Researcher: The target is glutaredoxin 1 (Grx1), a small thiol-disulfide redox protein. Where does the nanobody sit on it?

Target sequence: MFTVIFGRPGCPYCVRAKELAERLKEQRDDFDFRYVDIHAEGITKADLEKTVGKPVETVPQIFVDEKHIGGCTDFEAYVKEHQLLQ

Starting nanobody: EVQLVESGGGVVQPGRSLRLSCAASGFTFSDSIMHWVRQAPGKGLEWIGYIYESGSSYYNPSLKSLVTISRDDSTNTLYLQMNSLRAEDTAIYYCAKYRDYGGSYSLDGSPEYWGKGTLVTVSS

The two are predicted to dock like this:
Amino acid sequence: MFTVIFGRPGCPYCVRAKELAERLKEQRDDFDFRYVDIHAEGITKADLEKTVGKPVETVPQIFVDEKHIGGCTDFEAYVKEHQLLQ
Amino acid sequence: EVQLVESGGGVVQPGRSLRLSCAASGFTFSDSIMHWVRQAPGKGLEWIGYIYESGSSYYNPSLKSLVTISRDDSTNTLYLQMNSLRAEDTAIYYCAKYRDYGGSYSLDGSPEYWGKGTLVTVSS
């Protein structure tokens, strides 16, 4: 299971999502993730919209196994729904 | 009528400490993630850090050894403690509140609300 989190500096929900992914990686051998700082990587709004497949006005933007899940709250719900943490 | 009023700025010598305050009203402070940002002369906004509703705080890595954010929910007050101040810390300091899009923030990083700021000048 591979997760991609697109975030920006100074975004508490981006950090909360990243920390959840870090916890998952610590507890699960089958989980890994990449956190992508859109400013550091030079990712524009247009680039992000191409990746997501729709207009994007917010961060984070989170993908699990290439499926767009949404933001931090959606990722938290996904983790709970799939019982990914003990 | 969200209001954020910063105070505590002034002229300080390098190496000194300063504590800024932010009085908040017009919203439920205890449920809000609160931010400090600053703007140095001729520069854009730089985020300093934020504090979650729980009291857990997070800082810009370039500043984390110099600053501490705290909150007092009983007085609706946000604090920024700054230590070992340097000339490059001269800026207008703002407390800020961002719009919550259901567990997301705006892509461009613009605050929804911020105050008029308080000027900190670090000068010998």
């Amino acid at each position: 299971m591979f997760t991609v989190i697109f975030g920006r500096p100074g975004c508490p929900y981006c950090v909360r999502a990243k920390e959840l992914a870090e916890r998952l990686k610590e507890q699960r051998d089958d989980f890994d993730f990449r956190y992508v700082d859109i400013h550091a990587e030079g990712i524009t709004k247009a680039d992000l919209e191409k990746t997501v497949g729709k207009p994007v006005e917010t961060v984070p933007q989170i993908f699990v196994d290439e499926k767009h899940i949404g933001g931090c709250t959606d990722f938290e719900a996904y983790v709970k729904e799939h019982q990914l943490l003990q | 009528e969200v209001q954020l009023v910063e105070s505590g700025g002034g002229v300080v010598q390098p190496g000194r400490s300063l504590r800024l305050s932010c009085a908040a009203s017009g919203f439920t402070f205890s449920d809000s993630i609160m931010h400090w940002v600053r703007q140095a002369p001729g520069k854009g906004l730089e985020w300093i850090g934020y504090i979650y509703e729980s009291g857990s705080s997070y800082y810009n890595p370039s500043l984390k050894s110099l600053v501490t954010i705290s909150r007092d929910d009983s007085t609706n007050t946000l604090y920024l403690q700054m230590n070992s101040l340097r000339a490059e810390d001269t800026a207008i300091y703002y407390c800020a509140k961002y719009r919550d899009y259901g567990g997301s923030y705006s892509l461009d990083g613009s605050p929804e609300y911020w105050g008029k700021g308080t000027l900190v000048t670090v000068s010998s």

Modeller: It covers the target's Arg8 to Tyr13 stretch, the Val56 to Pro60 loop and the helix at Cys72 and Thr73. Numbering is sequential along each chain, with no antibody scheme. All structures and effects on binding here are computed, not measured.

Researcher: What do I33V and D100W do?

Modeller: They are predicted to destabilize the complex greatly. In the starting binder, Ile33 in CDR1 rests against the target's Pro12 and Tyr13, while Asp100 in CDR3 hydrogen-bonds to that tyrosine. Valine is shorter and tryptophan replaces a carboxylate with bulk, but the variant has no reliable pose to show which matters.

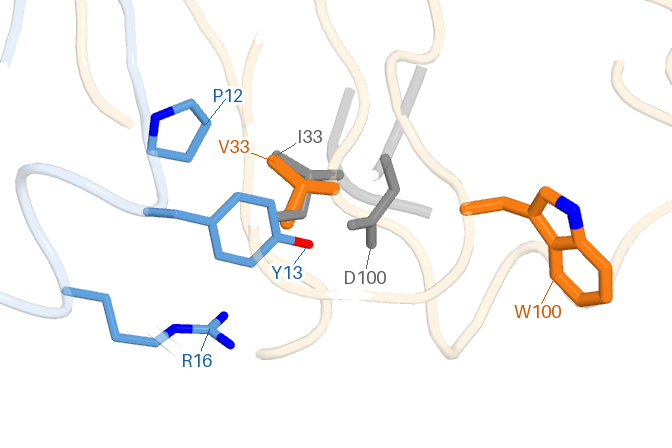
I33V and D100W near target Pro12, Tyr13 and Arg16, with old side chains gray, new ones orange and target residues blue. Here and below, any dashes link polar atoms that lie close in one sampled model; the text follows the consensus of the predictions, so the two can differ.

Researcher: And Y52W with P111F?

Modeller: A large destabilization is predicted. The binder's Tyr52 in CDR2 hydrogen-bonds to the backbone of target Pro12. Tryptophan still lies against Pro12 and Arg16 and adds Tyr13, but that bond disappears, as does the salt bridge from binder Glu53 to target Arg16. Position 111 makes no lasting target contact either way.

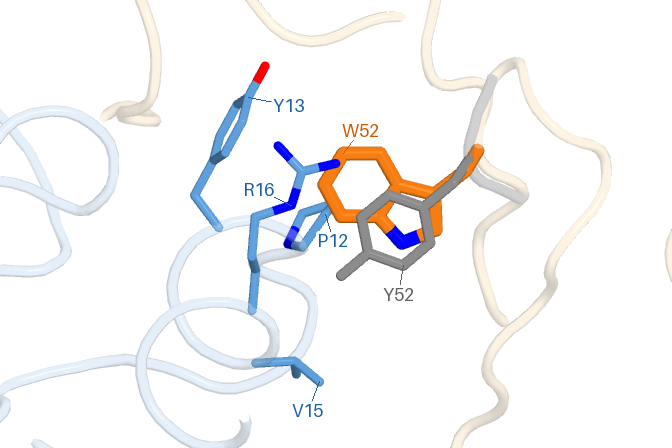
Y52W beside target Pro12, Tyr13, Val15 and Arg16.

Researcher: What if P111F comes with D108S?

Modeller: That pair is predicted to destabilize the complex. Neither original CDR3 residue holds the target steadily, and the new serine only grazes target Arg8. Elsewhere, binder Trp47 loses target Pro9 and Gly10, and binder Tyr50 loses Gly10, suggesting an indirect effect through loop shape.

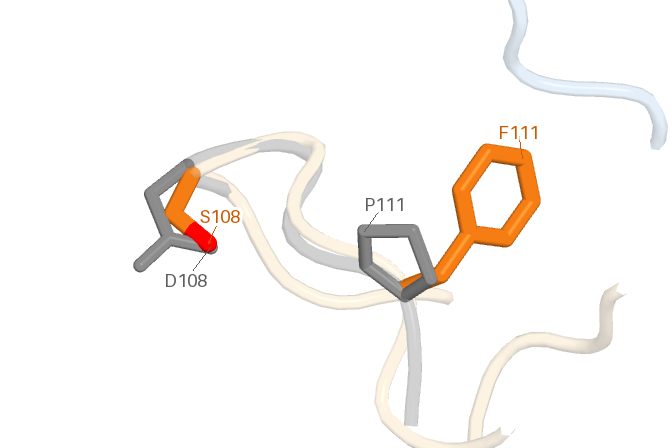
D108S and P111F, with no target residue near enough to draw.

Researcher: How do Y52D and Y105L fare?

Modeller: They destabilize the modelled complex. Aspartate at 52 gives up the tyrosine's hold on target Pro12 and scarcely reaches Arg16. Leucine at 105 in CDR3 keeps contact with target Pro12 and Tyr13 and the backbone bond to Val59, gaining Cys11 as binder Tyr50 loses it. Position 52 looks the likelier cause.

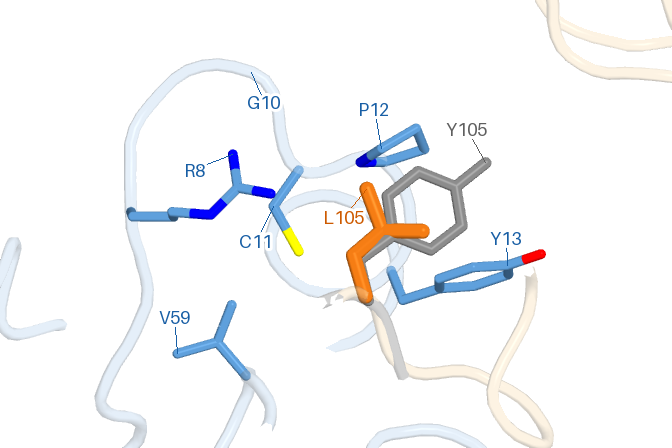
Y105L among target Cys11, Pro12, Tyr13 and Val59.

Researcher: What about H35M and Y50M?

Modeller: The prediction is a much less stable complex. The binder's His35 and Tyr50 both meet target Pro12, with the tyrosine also covering Gly10 and Cys11. Flexible methionines may cradle the proline less well than rings, though the variant cannot be placed with confidence.

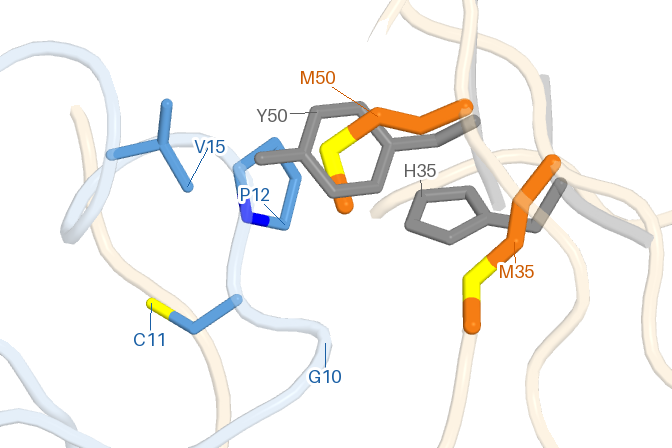
H35M and Y50M near target Gly10, Cys11 and Pro12.

Researcher: And Y105R with S106D?

Modeller: This step is predicted to destabilize the complex severely. Binder Tyr105 lies on target Pro12 and Tyr13, and the backbone of binder Ser106 bonds to target Arg8. Both replacements bring charge, and no dependable pose emerges.

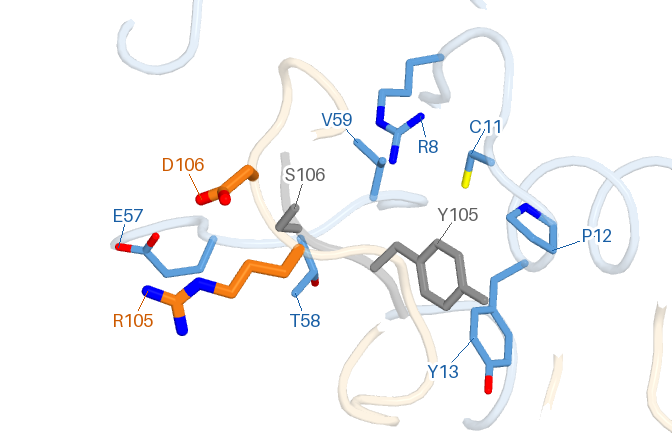
Y105R and S106D near target Arg8, Pro12, Tyr13 and Val59.

Researcher: Suppose S106D accompanies Y105L instead?

Modeller: Predicted stability is essentially unchanged, so the start remains the running best. Leucine preserves the contacts with target Pro12, Tyr13 and Val59, and aspartate keeps the backbone bond to Arg8. Only position 105 differs from the previous step, so leucine suits it far better than arginine, probably because this patch is largely nonpolar.

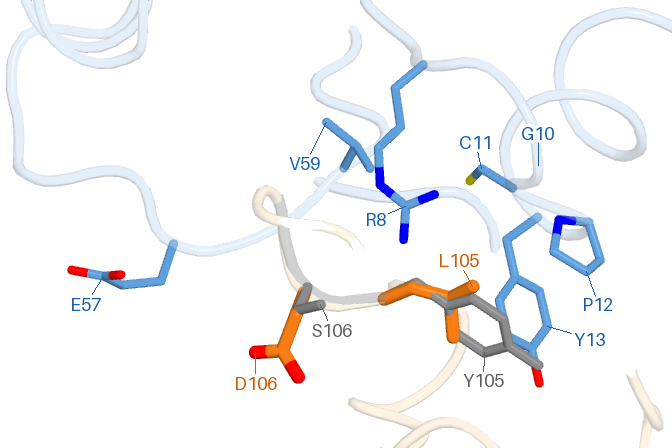
Y105L and S106D near target Arg8, Pro12, Tyr13 and Val59.

Researcher: What comes of G102K and P111F?

Modeller: They are predicted to destabilize the complex sharply. Binder Gly102 bonds through its backbone to target Thr73, while binder Pro111 has no regular target partner. Lysine might crowd or reshape the loop, but the new pose is too uncertain to tell.

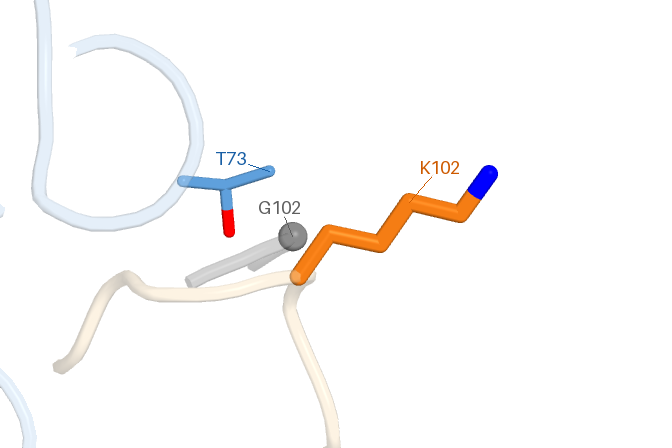
G102K beside target Thr73.

Researcher: And G103W with S106N?

Modeller: Strong destabilization is predicted. The backbones of binder Gly103 and Ser106 bond to target Cys72 and Arg8, respectively. The variant gives no trustworthy pose; an indole may be too large where the chains approach so closely.

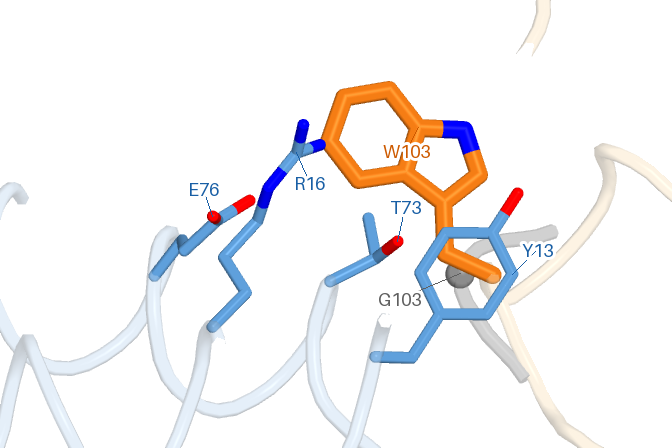
G103W near target Tyr13, Arg16, Thr73 and Glu76.

Researcher: What do S106D and G109N do?

Modeller: They are predicted to stabilize the complex, and both enter the running best. Where binder Gly109 only brushes target Arg8, asparagine lies against it and hydrogen-bonds to it. Binder Asp106 retains its backbone bond to that arginine, and Asp108 gains one. Added negative charge may also suit the arginine, but neither edit is tested alone.

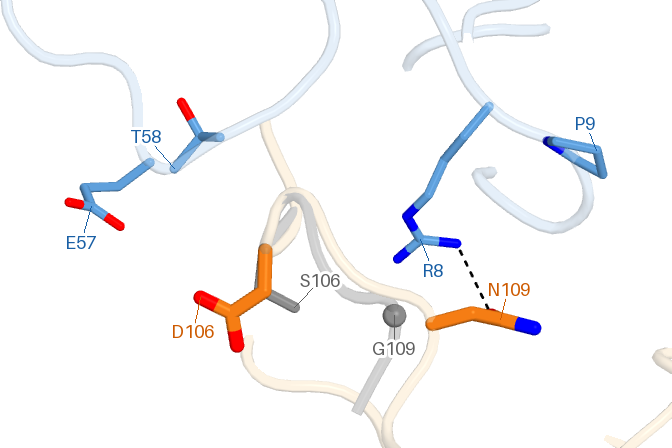
S106D and G109N near target Arg8, Pro9, Glu57 and Thr58.

Researcher: On that design, how do G103S and S104G fare?

Modeller: This pair stabilizes the modelled complex further and is carried forward. Binder Ser103 keeps the backbone bond to target Cys72 and adds hydrogen bonds to the Cys72 and Thr73 backbones and the Thr73 side chain. A small hydroxyl seems well suited to this helix's exposed polar groups. Position 104 touches the target only lightly before and after, though glycine may help the loop bend. Binder Leu107 also gains a backbone bond to target His39, while binder Tyr52 lets go of target Pro12.

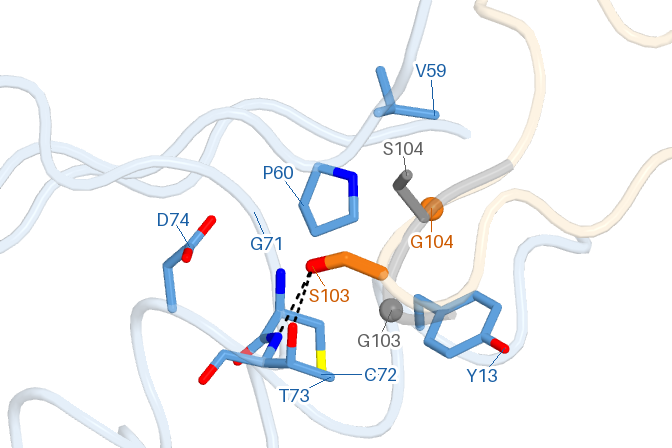
G103S and S104G near target Tyr13, Pro60, Cys72 and Thr73.

Researcher: What about L107V and D108N?

Modeller: Against the new running best, they are predicted to destabilize the complex. Valine keeps much of leucine's contact with the target loop but loses Val56 and the backbone bonds to Arg8 and His39. Asparagine at 108 also drops a backbone bond to target Arg8. Binder Asn109 renews its own bond there, apparently without making up the loss.

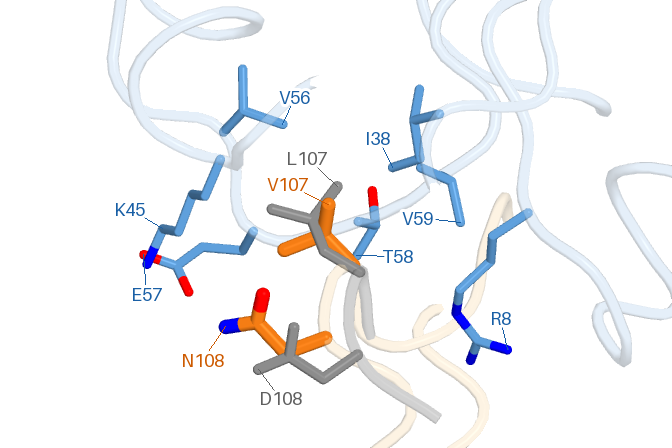
L107V and D108N near target Arg8, Lys45, Val56 and Glu57.

Researcher: And Y58F with Y105V?

Modeller: The complex is predicted to be far less stable. Binder position 58 goes from skimming target Glu19 to resting on Val15. Valine at 105 keeps target Cys11, Tyr13 and the Val59 bond but loses Pro12, which tyrosine and leucine both reach. Its shortness may matter, although binder Leu107 also loses its bond to target His39.

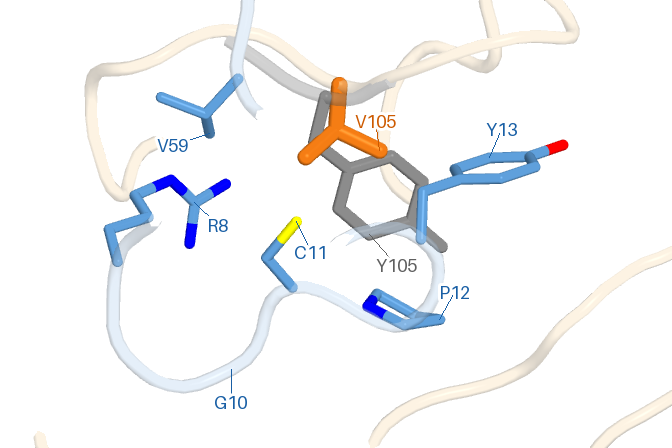
Y105V among target Cys11, Pro12, Tyr13 and Val59.

Researcher: What happens with H35Y and L107S?

Modeller: They are predicted to destabilize the complex heavily. Tyrosine at 35 loses histidine's contact with target Pro12. Serine at 107 gives up leucine's backbone bonds and its fit against target Lys45 and Val56 to Val59, merely grazing Arg8. The binder shifts, and its Asp100 parts from target Tyr13. Either edit could drive that movement.

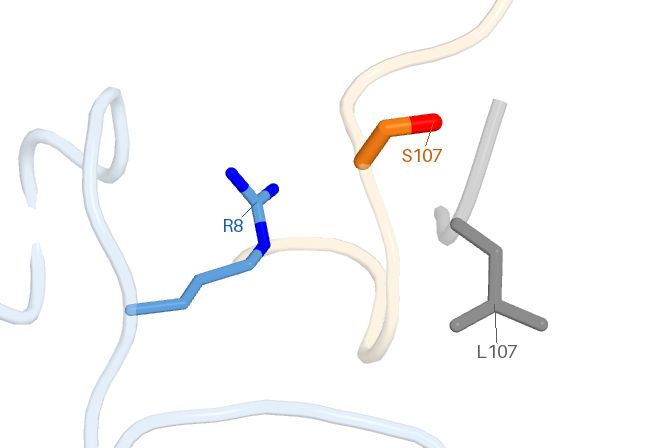
L107S near target Arg8, with the old binder laid onto the new pose.

Researcher: How about D108E and N109H?

Modeller: A major destabilization is predicted. Glutamate loses the backbone bond from binder Asp108 to target Arg8. Binder Asn109 has only faint contact with target Arg8 and His39 in the running best, as does histidine. These contacts hardly explain so large an effect.

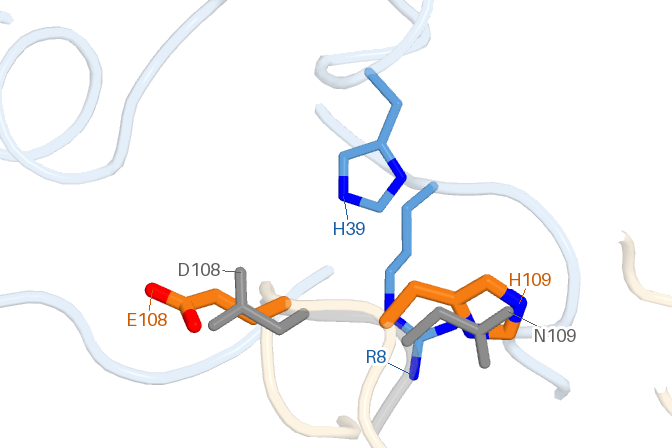
D108E and N109H beside target Arg8 and His39.

Researcher: And Y50R with G104R?

Modeller: They greatly destabilize the modelled complex. Binder Tyr50 leans on target Pro12, and binder Gly104 sits lightly by target Tyr13, Val59 and Pro60. Long, charged side chains may fit neither spot, though no reliable pose confirms this.

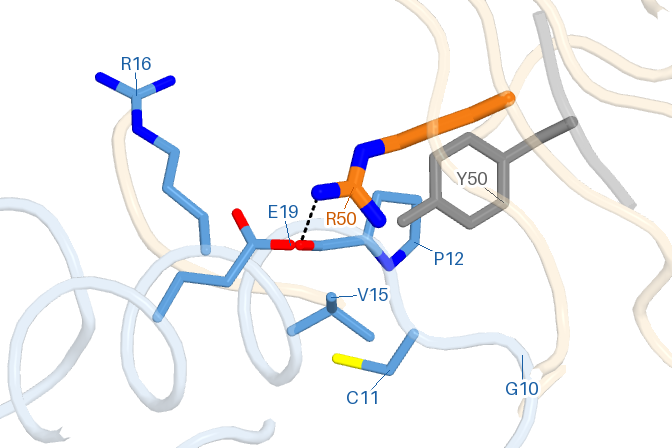
Y50R near target Pro12, Val15, Arg16 and Glu19.

Researcher: Which design is best overall?

Modeller: The one carrying G103S, S104G, S106D and G109N. It is predicted to form a more stable complex than the start, with a confidently modelled interface.

Final nanobody: EVQLVESGGGVVQPGRSLRLSCAASGFTFSDSIMHWVRQAPGKGLEWIGYIYESGSSYYNPSLKSLVTISRDDSTNTLYLQMNSLRAEDTAIYYCAKYRDYGSGYDLDNSPEYWGKGTLVTVSS

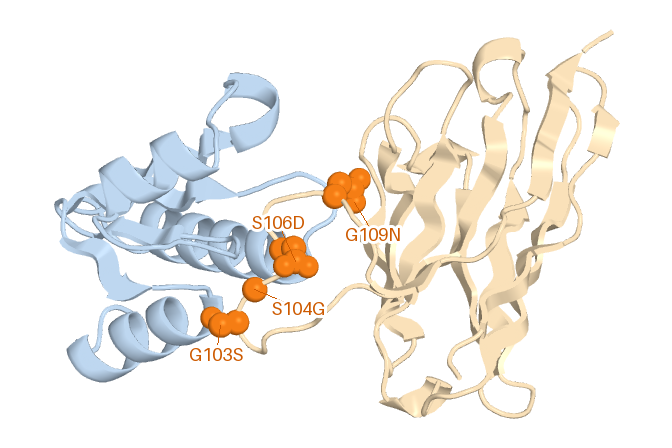
The whole final complex, with the target pale blue, the binder pale orange and side chains that differ from the start as orange spheres.

Researcher: So what does this target want from a binder?

Modeller: The predictions favor a CDR3 whose backbone bonds to target Arg8, His39, Glu57, Val59 and Cys72. Because edits come in pairs, individual preferences are mostly inferences. In the binder, they point to serine at 103 between glycines, tyrosine or perhaps leucine at 105, leucine at 107, and polar Asp106, Asp108 and Asn109 near the target's arginine. They also favor keeping binder Ile33, His35 and Tyr50 around target Pro12, binder Trp47 on target Pro9 and Gly10, and binder Asp100 bonded to target Tyr13. They argue against bulk at binder positions 102 to 104, arginine or valine at 105, shorter side chains at 107, and replacing Tyr52 or Asp108.